Biochemist: The target is a HIRAN domain-containing protein from Atopobiaceae, possibly just one domain of it. Its sequence is: MYSPTKLVDSFVISGLPYYDAPLIFDQLKLGSDLTIVPERDNPYDPEALALYSNNNKLGFIPKESNSLWSTLLFYGHQNIITCKITQLSDHHGHLLVKAGLYVIDAR

The starting binder is a nanobody of 115 residues: QLQLVESGGGLVQAGGSMRLSCAASRNVPLRKTGWHRQAPGKQRELVAKISDTTTDYADSVKGRFTISRDNTKNTVYLQMNSLKVEDTAVYYCAAVARDFLRVYWGQGTQVTVSS

The two are predicted to dock like this:
């Protein structure tokens, strides 16, 4: 029906151990959608983009990668962007979640 | 080695109340604590969580369940009011210790709500 999505960016979620991921890590699944939530009132980064699995905050898109996506979301383009879990690992309590940002290829 | 021990479970009639407790075996500062439940044949779900600054609840329990903690006793509580048959499950507490950044689980306590 619609154009396929293309992987445009990939990153390790920042701040993972300090939010909800340790409580719900065994419930996270590869390919699951993550919700991107702008934190415009974040005193450390007004372009901060938080990532959620349902109601559970996992962390942030890394600051060095977030400006493009924050701008697109500010101007209302969330419908062309999908964020999905691409890697999960737990190595002796060191949690890692990688995510990918996909954009509709309307060319 | 940090251990979490749940207590307070049992049988209760629908509409009743029950309070679960989760005590840590050592006086270790906790970053986040949560209560999960697992009903027969279902995946375990987080029903309530508490940190220094926030509490949050699953939609299915909002307004009926209250999570709280007593840092002087290293104990976390789940007050469950207006219980329904669908609340029947094994309830587990989980905690992330501030110093170790790893999750610890209790053994679980059965809550059975009869109609």

Where do they meet?

Structural biologist: At a largely helical patch on the target, from Pro17 to Gln27, with Asn56 and the stretch from His92 to Leu95 nearby. Numbering is sequential along each chain, without an antibody scheme. The binder's Lys32 and Lys49 form salt bridges with target Asp20, while its Arg31, Val96 and Leu101 cover neighbouring nonpolar and aromatic residues. Every structure and binding outcome here is a computer prediction, not a measurement.

Biochemist: Would p.Arg98Phe + p.Val103Leu hurt how this binder sticks to the target?

Structural biologist: Yes, it's predicted to hurt badly. In the parent, meaning the best design so far, CDR3's Arg98 has no stable contact and Val103 just grazes target Pro22. The mutant cannot be placed reliably, and those sparse contacts don't explain why.

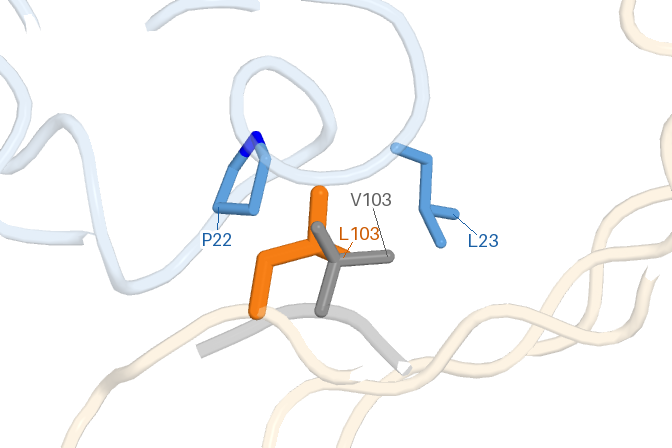
Binder p.Val103Leu beside target Pro22 and Leu23, with the old side chain gray, the new one orange and target residues blue. Dashes in these pictures mark polar contacts in a single prediction; only those that persist from model to model count as bonds in the text.

Biochemist: Is p.Gly34His + p.Val96Leu + p.Leu101Ile worse at binding than the parent?

Structural biologist: Yes, it's predicted to be worse. Gly34 in CDR1 skims target Leu23; in CDR3, Val96 rests on target Pro22 and Leu23, and Leu101 on Pro17. Added bulk may crowd this patch, but the mutant's position is uncertain.

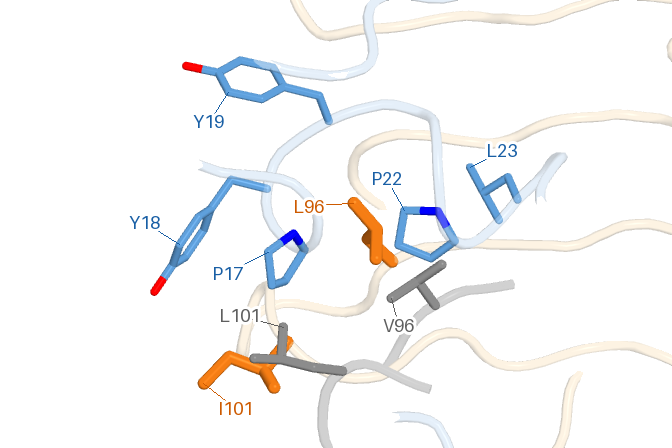
Binder p.Val96Leu + p.Leu101Ile near target Pro17, Pro22 and Leu23.

Biochemist: After p.Arg31Ile + p.Val103Leu, does binding go down?

Structural biologist: No, predicted binding goes up, and this becomes the parent. Ile31 in CDR1 lies against target Tyr18, as arginine does. Leu103 reaches further than valine, nestling against target Pro22, Gly93 and Leu95, with a hydrogen bond between its backbone and Gly93's. Binder Arg102 gains a hydrogen bond to the backbone of target His92, and Leu101 picks up target Tyr18. Binder Lys49 shifts its packing from target Asp20 to Leu23, which binder Val96 releases. The CDR3 anchoring plausibly helps, though neither replacement is tested alone.

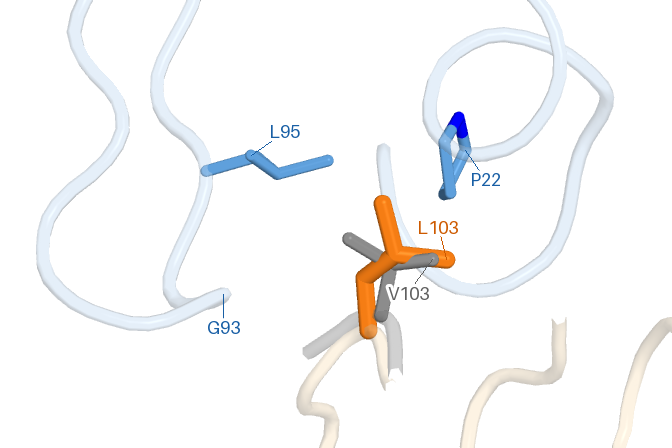
Binder p.Val103Leu with target Pro22, Gly93 and Leu95, the old binder overlaid on the new pose.

Biochemist: Is p.Ala94Met + p.Val96Leu a poorer binder than this parent?

Structural biologist: Yes, a much poorer one in the prediction. In CDR3, Ala94 brushes target Leu23 and Val96 sits against Pro22. No convincing arrangement emerges with both enlarged, perhaps for lack of room.

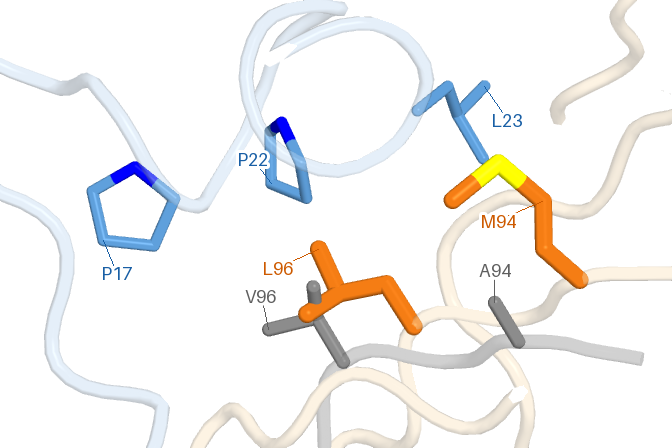
Binder p.Ala94Met + p.Val96Leu near target Pro17, Pro22 and Leu23.

Biochemist: Would p.Leu101His + p.Arg102Ser hurt binding?

Structural biologist: Yes, it's expected to hurt severely. Leu101 covers target Pro17 and Tyr18, while Arg102 lies along target His92, Gly93 and His94. A more polar ring and a short serine could weaken both patches, although the new contacts are unresolved.

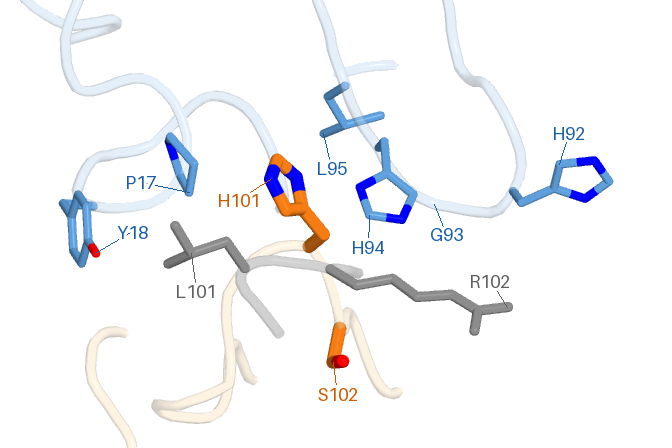
Binder p.Leu101His + p.Arg102Ser with target Pro17, Tyr18 and His92 to Leu95.

Biochemist: Is p.Ile31Trp + p.Leu101Pro + p.Leu103Glu worse than the parent?

Structural biologist: Yes, far worse as modelled, with no dependable pose. Three hydrophobic contacts change together. Tryptophan adds bulk by target Tyr18, proline constrains CDR3, and glutamate brings charge toward target Pro22 and Leu95. Any could be responsible.

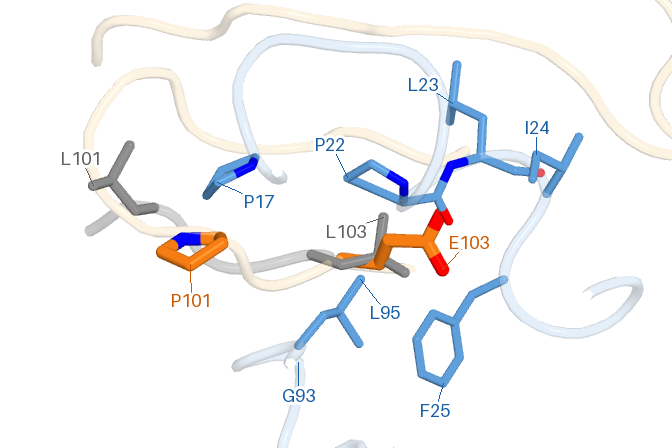
Binder p.Leu101Pro + p.Leu103Glu overlaid on the parent's pose, near target Pro17, Pro22, Gly93 and Leu95.

Biochemist: After p.Ser51Arg, does binding drop?

Structural biologist: Yes, predicted binding drops sharply. Ser51 in CDR2 has no lasting target contact, so no lost interaction explains it. The mutant's placement is unclear; a long, positive side chain might disturb nearby binder Lys49.

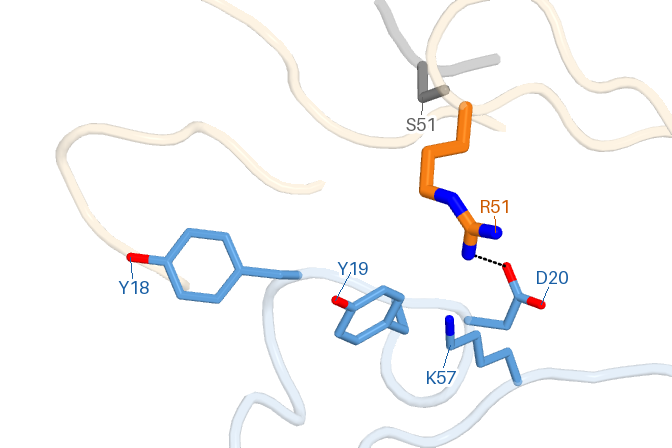
Binder p.Ser51Arg with target Tyr18, Tyr19, Asp20 and Lys57.

Biochemist: Is p.Ile31Glu a poorer binder?

Structural biologist: Yes, it's predicted to be far poorer. Ile31 offers target Tyr18 a nonpolar surface, and glutamate yields no trustworthy complex. Since arginine also packs there, the trouble may be negative charge in particular, perhaps because target Asp20 is in the same patch.

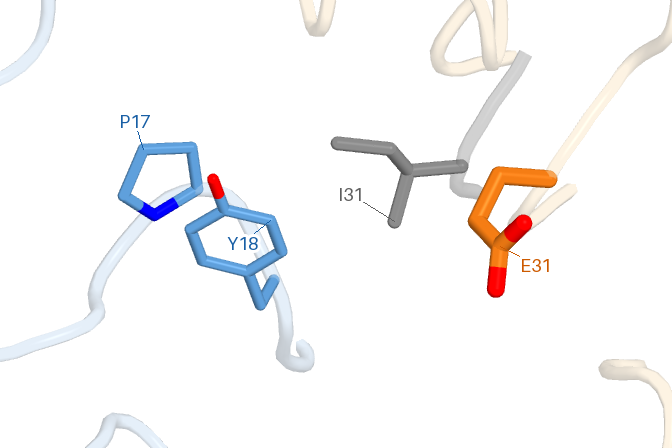
Binder p.Ile31Glu beside target Pro17 and Tyr18.

Biochemist: Would p.Lys32Tyr + p.Leu101Ile weaken its hold?

Structural biologist: Yes, it's predicted to weaken it greatly. Lys32 in CDR1 contacts target Tyr19 and Leu23 and pairs with Asp20, while Leu101 covers target Pro17 and Tyr18. A bulky ring or an earlier branch in the side chain may fit poorly, but there's no reliable structure to tell.

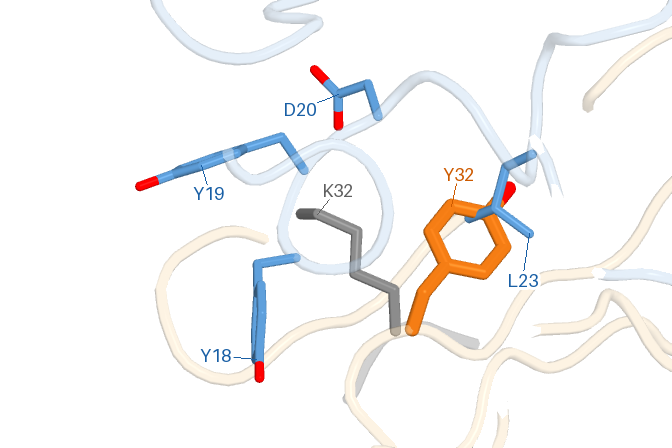
Binder p.Lys32Tyr overlaid on the parent's pose, with target Tyr18, Tyr19, Asp20 and Leu23.

Biochemist: Is p.Lys32Ile worse at binding than the parent?

Structural biologist: No, it's predicted to be better, and it's carried forward. Ile32 gives up target Tyr19 and the Asp20 salt bridge, keeping only Leu23. Lysine is costly to strip of water, and binder Lys49 already pairs with Asp20, so a compact hydrophobe may suit this spot better.

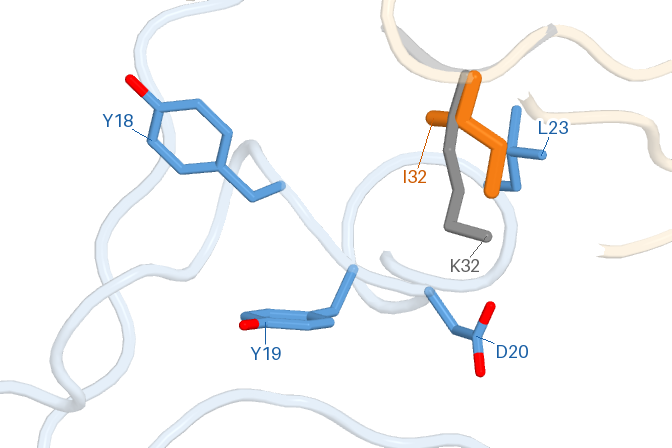
Binder p.Lys32Ile with target Tyr18, Tyr19, Asp20 and Leu23.

Biochemist: After p.Ile31Tyr + p.Leu101Phe + p.Arg102Lys, does binding go down?

Structural biologist: Yes, computed binding falls steeply. Ile31 and Leu101 share target Tyr18, and Arg102 holds the backbone of target His92. Two new aromatic rings might overcrowd Tyr18, though the mutant's geometry is undetermined.

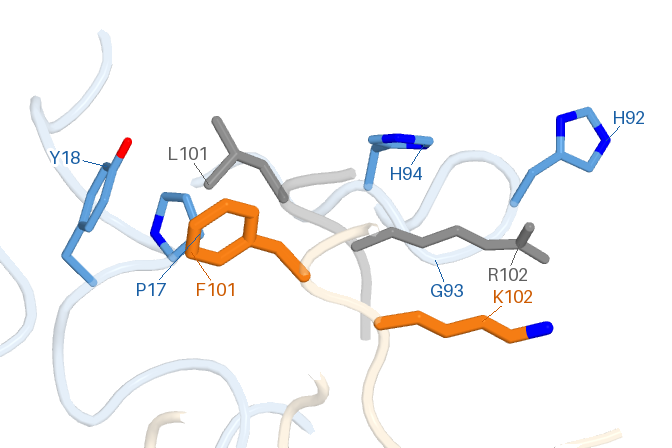
Binder p.Leu101Phe + p.Arg102Lys with target Pro17, Tyr18 and His92 to His94.

Biochemist: Is p.Thr33His + p.Lys49Asn + p.Val96Gln a poorer binder?

Structural biologist: Yes, much poorer by prediction, with no settled pose. Thr33 only grazes target Leu23, but Lys49 in CDR2 supplies the remaining salt bridge to Asp20, and Val96 meets target Pro22. Removing that charge, putting an amide against proline or enlarging residue 33 could each contribute.

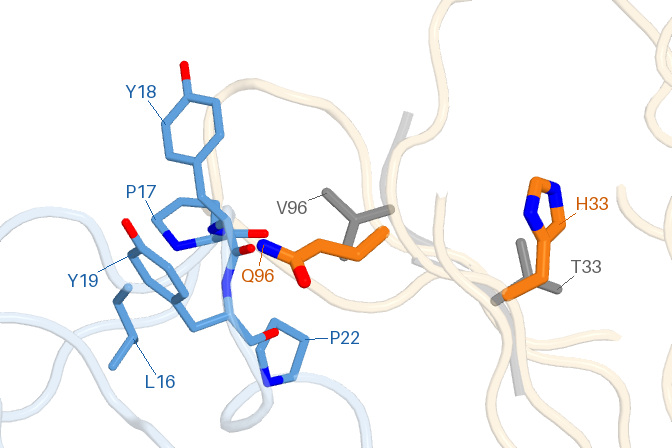
Binder p.Thr33His + p.Val96Gln overlaid on the parent's pose, near target Leu16 to Tyr19 and Pro22.

Biochemist: Would p.Arg102Lys alone hurt?

Structural biologist: No, the prediction suggests no real effect, and the parent stays. Lysine loses target His92, hydrogen bond included, but still lies along Gly93 and His94, while binder Lys49 gains packing against target Asp20. That points to the aromatic replacements as the likelier problem in the earlier Lys102 mutant.

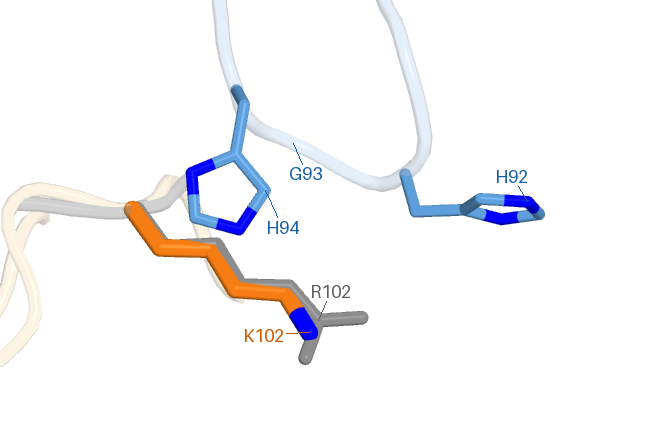
Binder p.Arg102Lys beside target His92, Gly93 and His94.

Biochemist: Is p.Ile32Lys + p.Leu103Phe worse than the parent?

Structural biologist: Yes, it's modelled as far worse. Ile32 leans on target Leu23, and Leu103 fits among target Pro22, Gly93 and Leu95. The mutant has no clear placement, whereas earlier parents with Lys32 do, so I suspect phenylalanine is too large, on top of the cost of restoring lysine.

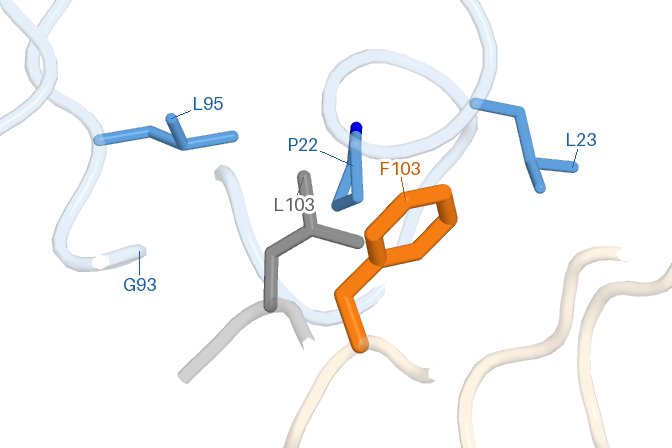
Binder p.Leu103Phe with target Pro22, Leu23, Gly93 and Leu95.

Biochemist: After p.Thr33Ala, does binding decline?

Structural biologist: No, it's predicted to rise instead, making this the parent. Threonine and alanine both only brush target Leu23, so the contacts don't explain the gain. A smaller residue may let CDR1 settle more comfortably.

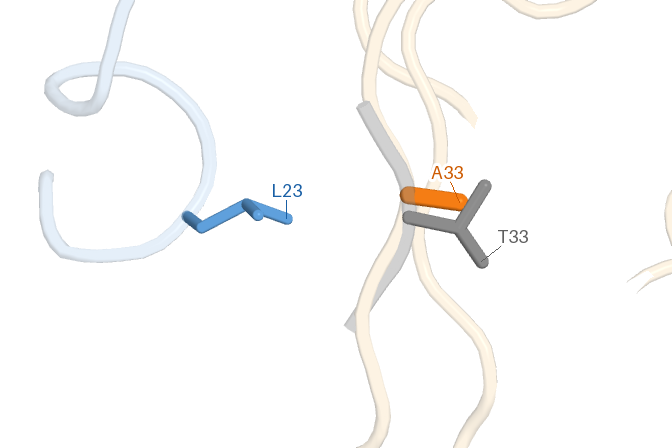
Binder p.Thr33Ala beside target Leu23.

Biochemist: Is p.Ala94Gly + p.Arg98Tyr + p.Phe100Asp a poorer binder?

Structural biologist: No, a better one in the prediction, and all three replacements are kept. Before and after, residue 94 skims target Leu23, 100 skims target His94, and 98 has no consistent contact. The difference appears in the binder's framework, where Trp105 takes over packing against Leu23 from His36 and Leu46. Glycine might make room for that, but no replacement can be credited individually.

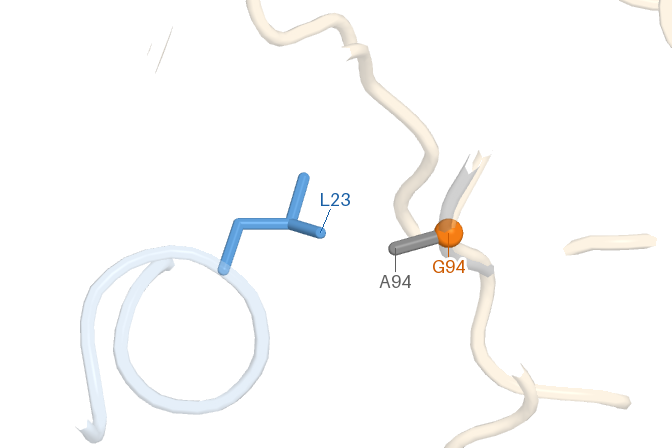
Binder p.Ala94Gly beside target Leu23.

Biochemist: Would p.Ile32Leu + p.Val96Leu + p.Leu101Ile hurt binding?

Structural biologist: Yes, it's predicted to hurt a great deal. Ile32 now touches target Pro22 and Leu23, Val96 meets Pro22, and Leu101 covers Pro17 and Tyr18. All three stay hydrophobic, yet no credible pose results, suggesting that shape matters too.

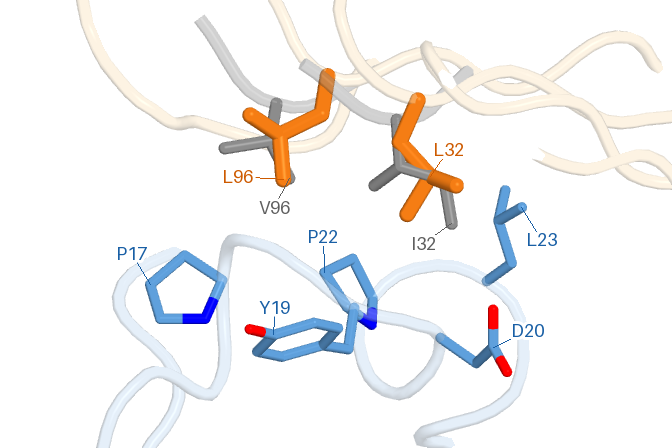
Binder p.Ile32Leu + p.Val96Leu with target Pro17, Tyr19, Asp20, Pro22 and Leu23.

Biochemist: Is p.Pro29Asp worse at binding?

Structural biologist: No, they're predicted to be comparable, so the parent keeps proline. Neither residue at this CDR1 position steadily engages the target, which probably explains the tolerance.

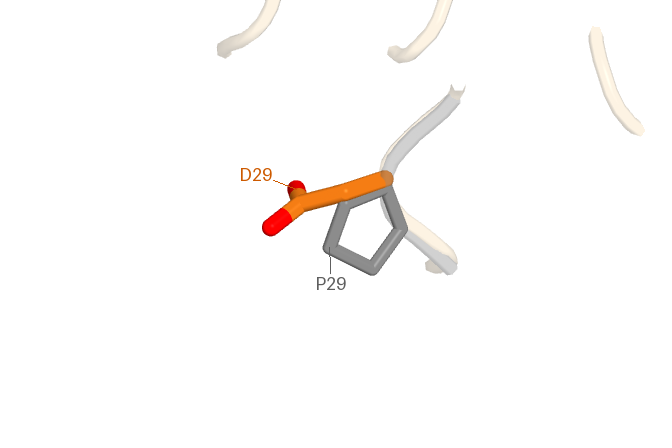
Binder p.Pro29Asp, with no target residue near enough to be drawn.

Biochemist: After p.Arg102Leu, does binding go down?

Structural biologist: Yes, predicted binding goes down a long way. Leucine retains target His94 but loses Gly93 and His92, including the hydrogen bond, and binder Lys49 loses its packing against target Asp20. Lysine manages without that bond, so reach, positive charge or the Gly93 contact probably matters more.

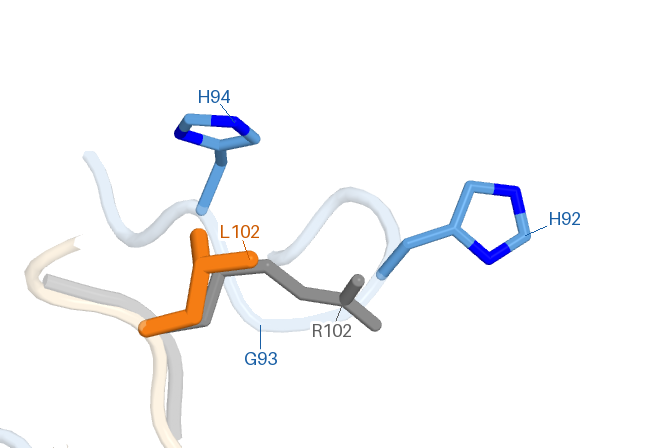
Binder p.Arg102Leu beside target His92, Gly93 and His94.

Biochemist: Which design comes out best overall?

Structural biologist: The one carrying p.Arg31Ile + p.Lys32Ile + p.Thr33Ala + p.Ala94Gly + p.Arg98Tyr + p.Phe100Asp + p.Val103Leu. It's predicted to bind far better than the start, with a confidently modelled interface. Its sequence is: QLQLVESGGGLVQAGGSMRLSCAASRNVPLIIAGWHRQAPGKQRELVAKISDTTTDYADSVKGRFTISRDNTKNTVYLQMNSLKVEDTAVYYCGAVAYDDLRLYWGQGTQVTVSS

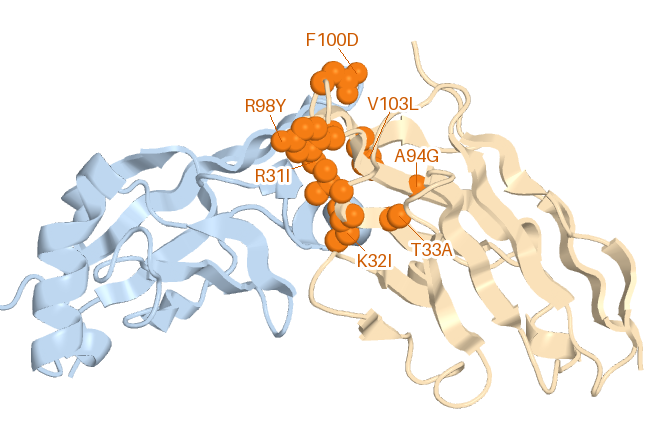
The whole final complex, with the target pale blue, the binder pale orange and side chains differing from the start as orange spheres.

Biochemist: So what does this target want from a binder?

Structural biologist: The predictions favor closely fitted aliphatic side chains over its helical patch: binder Ile31 on target Tyr18, Ile32 on Pro22 and Leu23, Val96 on Pro22, and Leu101 on Pro17 and Tyr18. Binder Leu103 spans target Pro22, Gly93 and Leu95 and adds a backbone hydrogen bond, while framework Trp105 covers Leu23.

Polar contacts complete the interface. Binder Lys49 pairs with target Asp20 and hydrogen bonds to Asn56, and binder His36 bonds to the backbone of target Leu23. Position 102 does best with a long, positive side chain, arginine or lysine, along target Gly93 and His94. Alanine is favored over threonine at 33, and the best design keeps 94 small.

The predictions argue against glutamate at 31, arginine at 51 and leucine at 102, each costly alone. They also disfavor aromatic, polar or differently branched replacements across the final aliphatic cluster, though most of that evidence comes from combined replacements and cannot convict any one of them.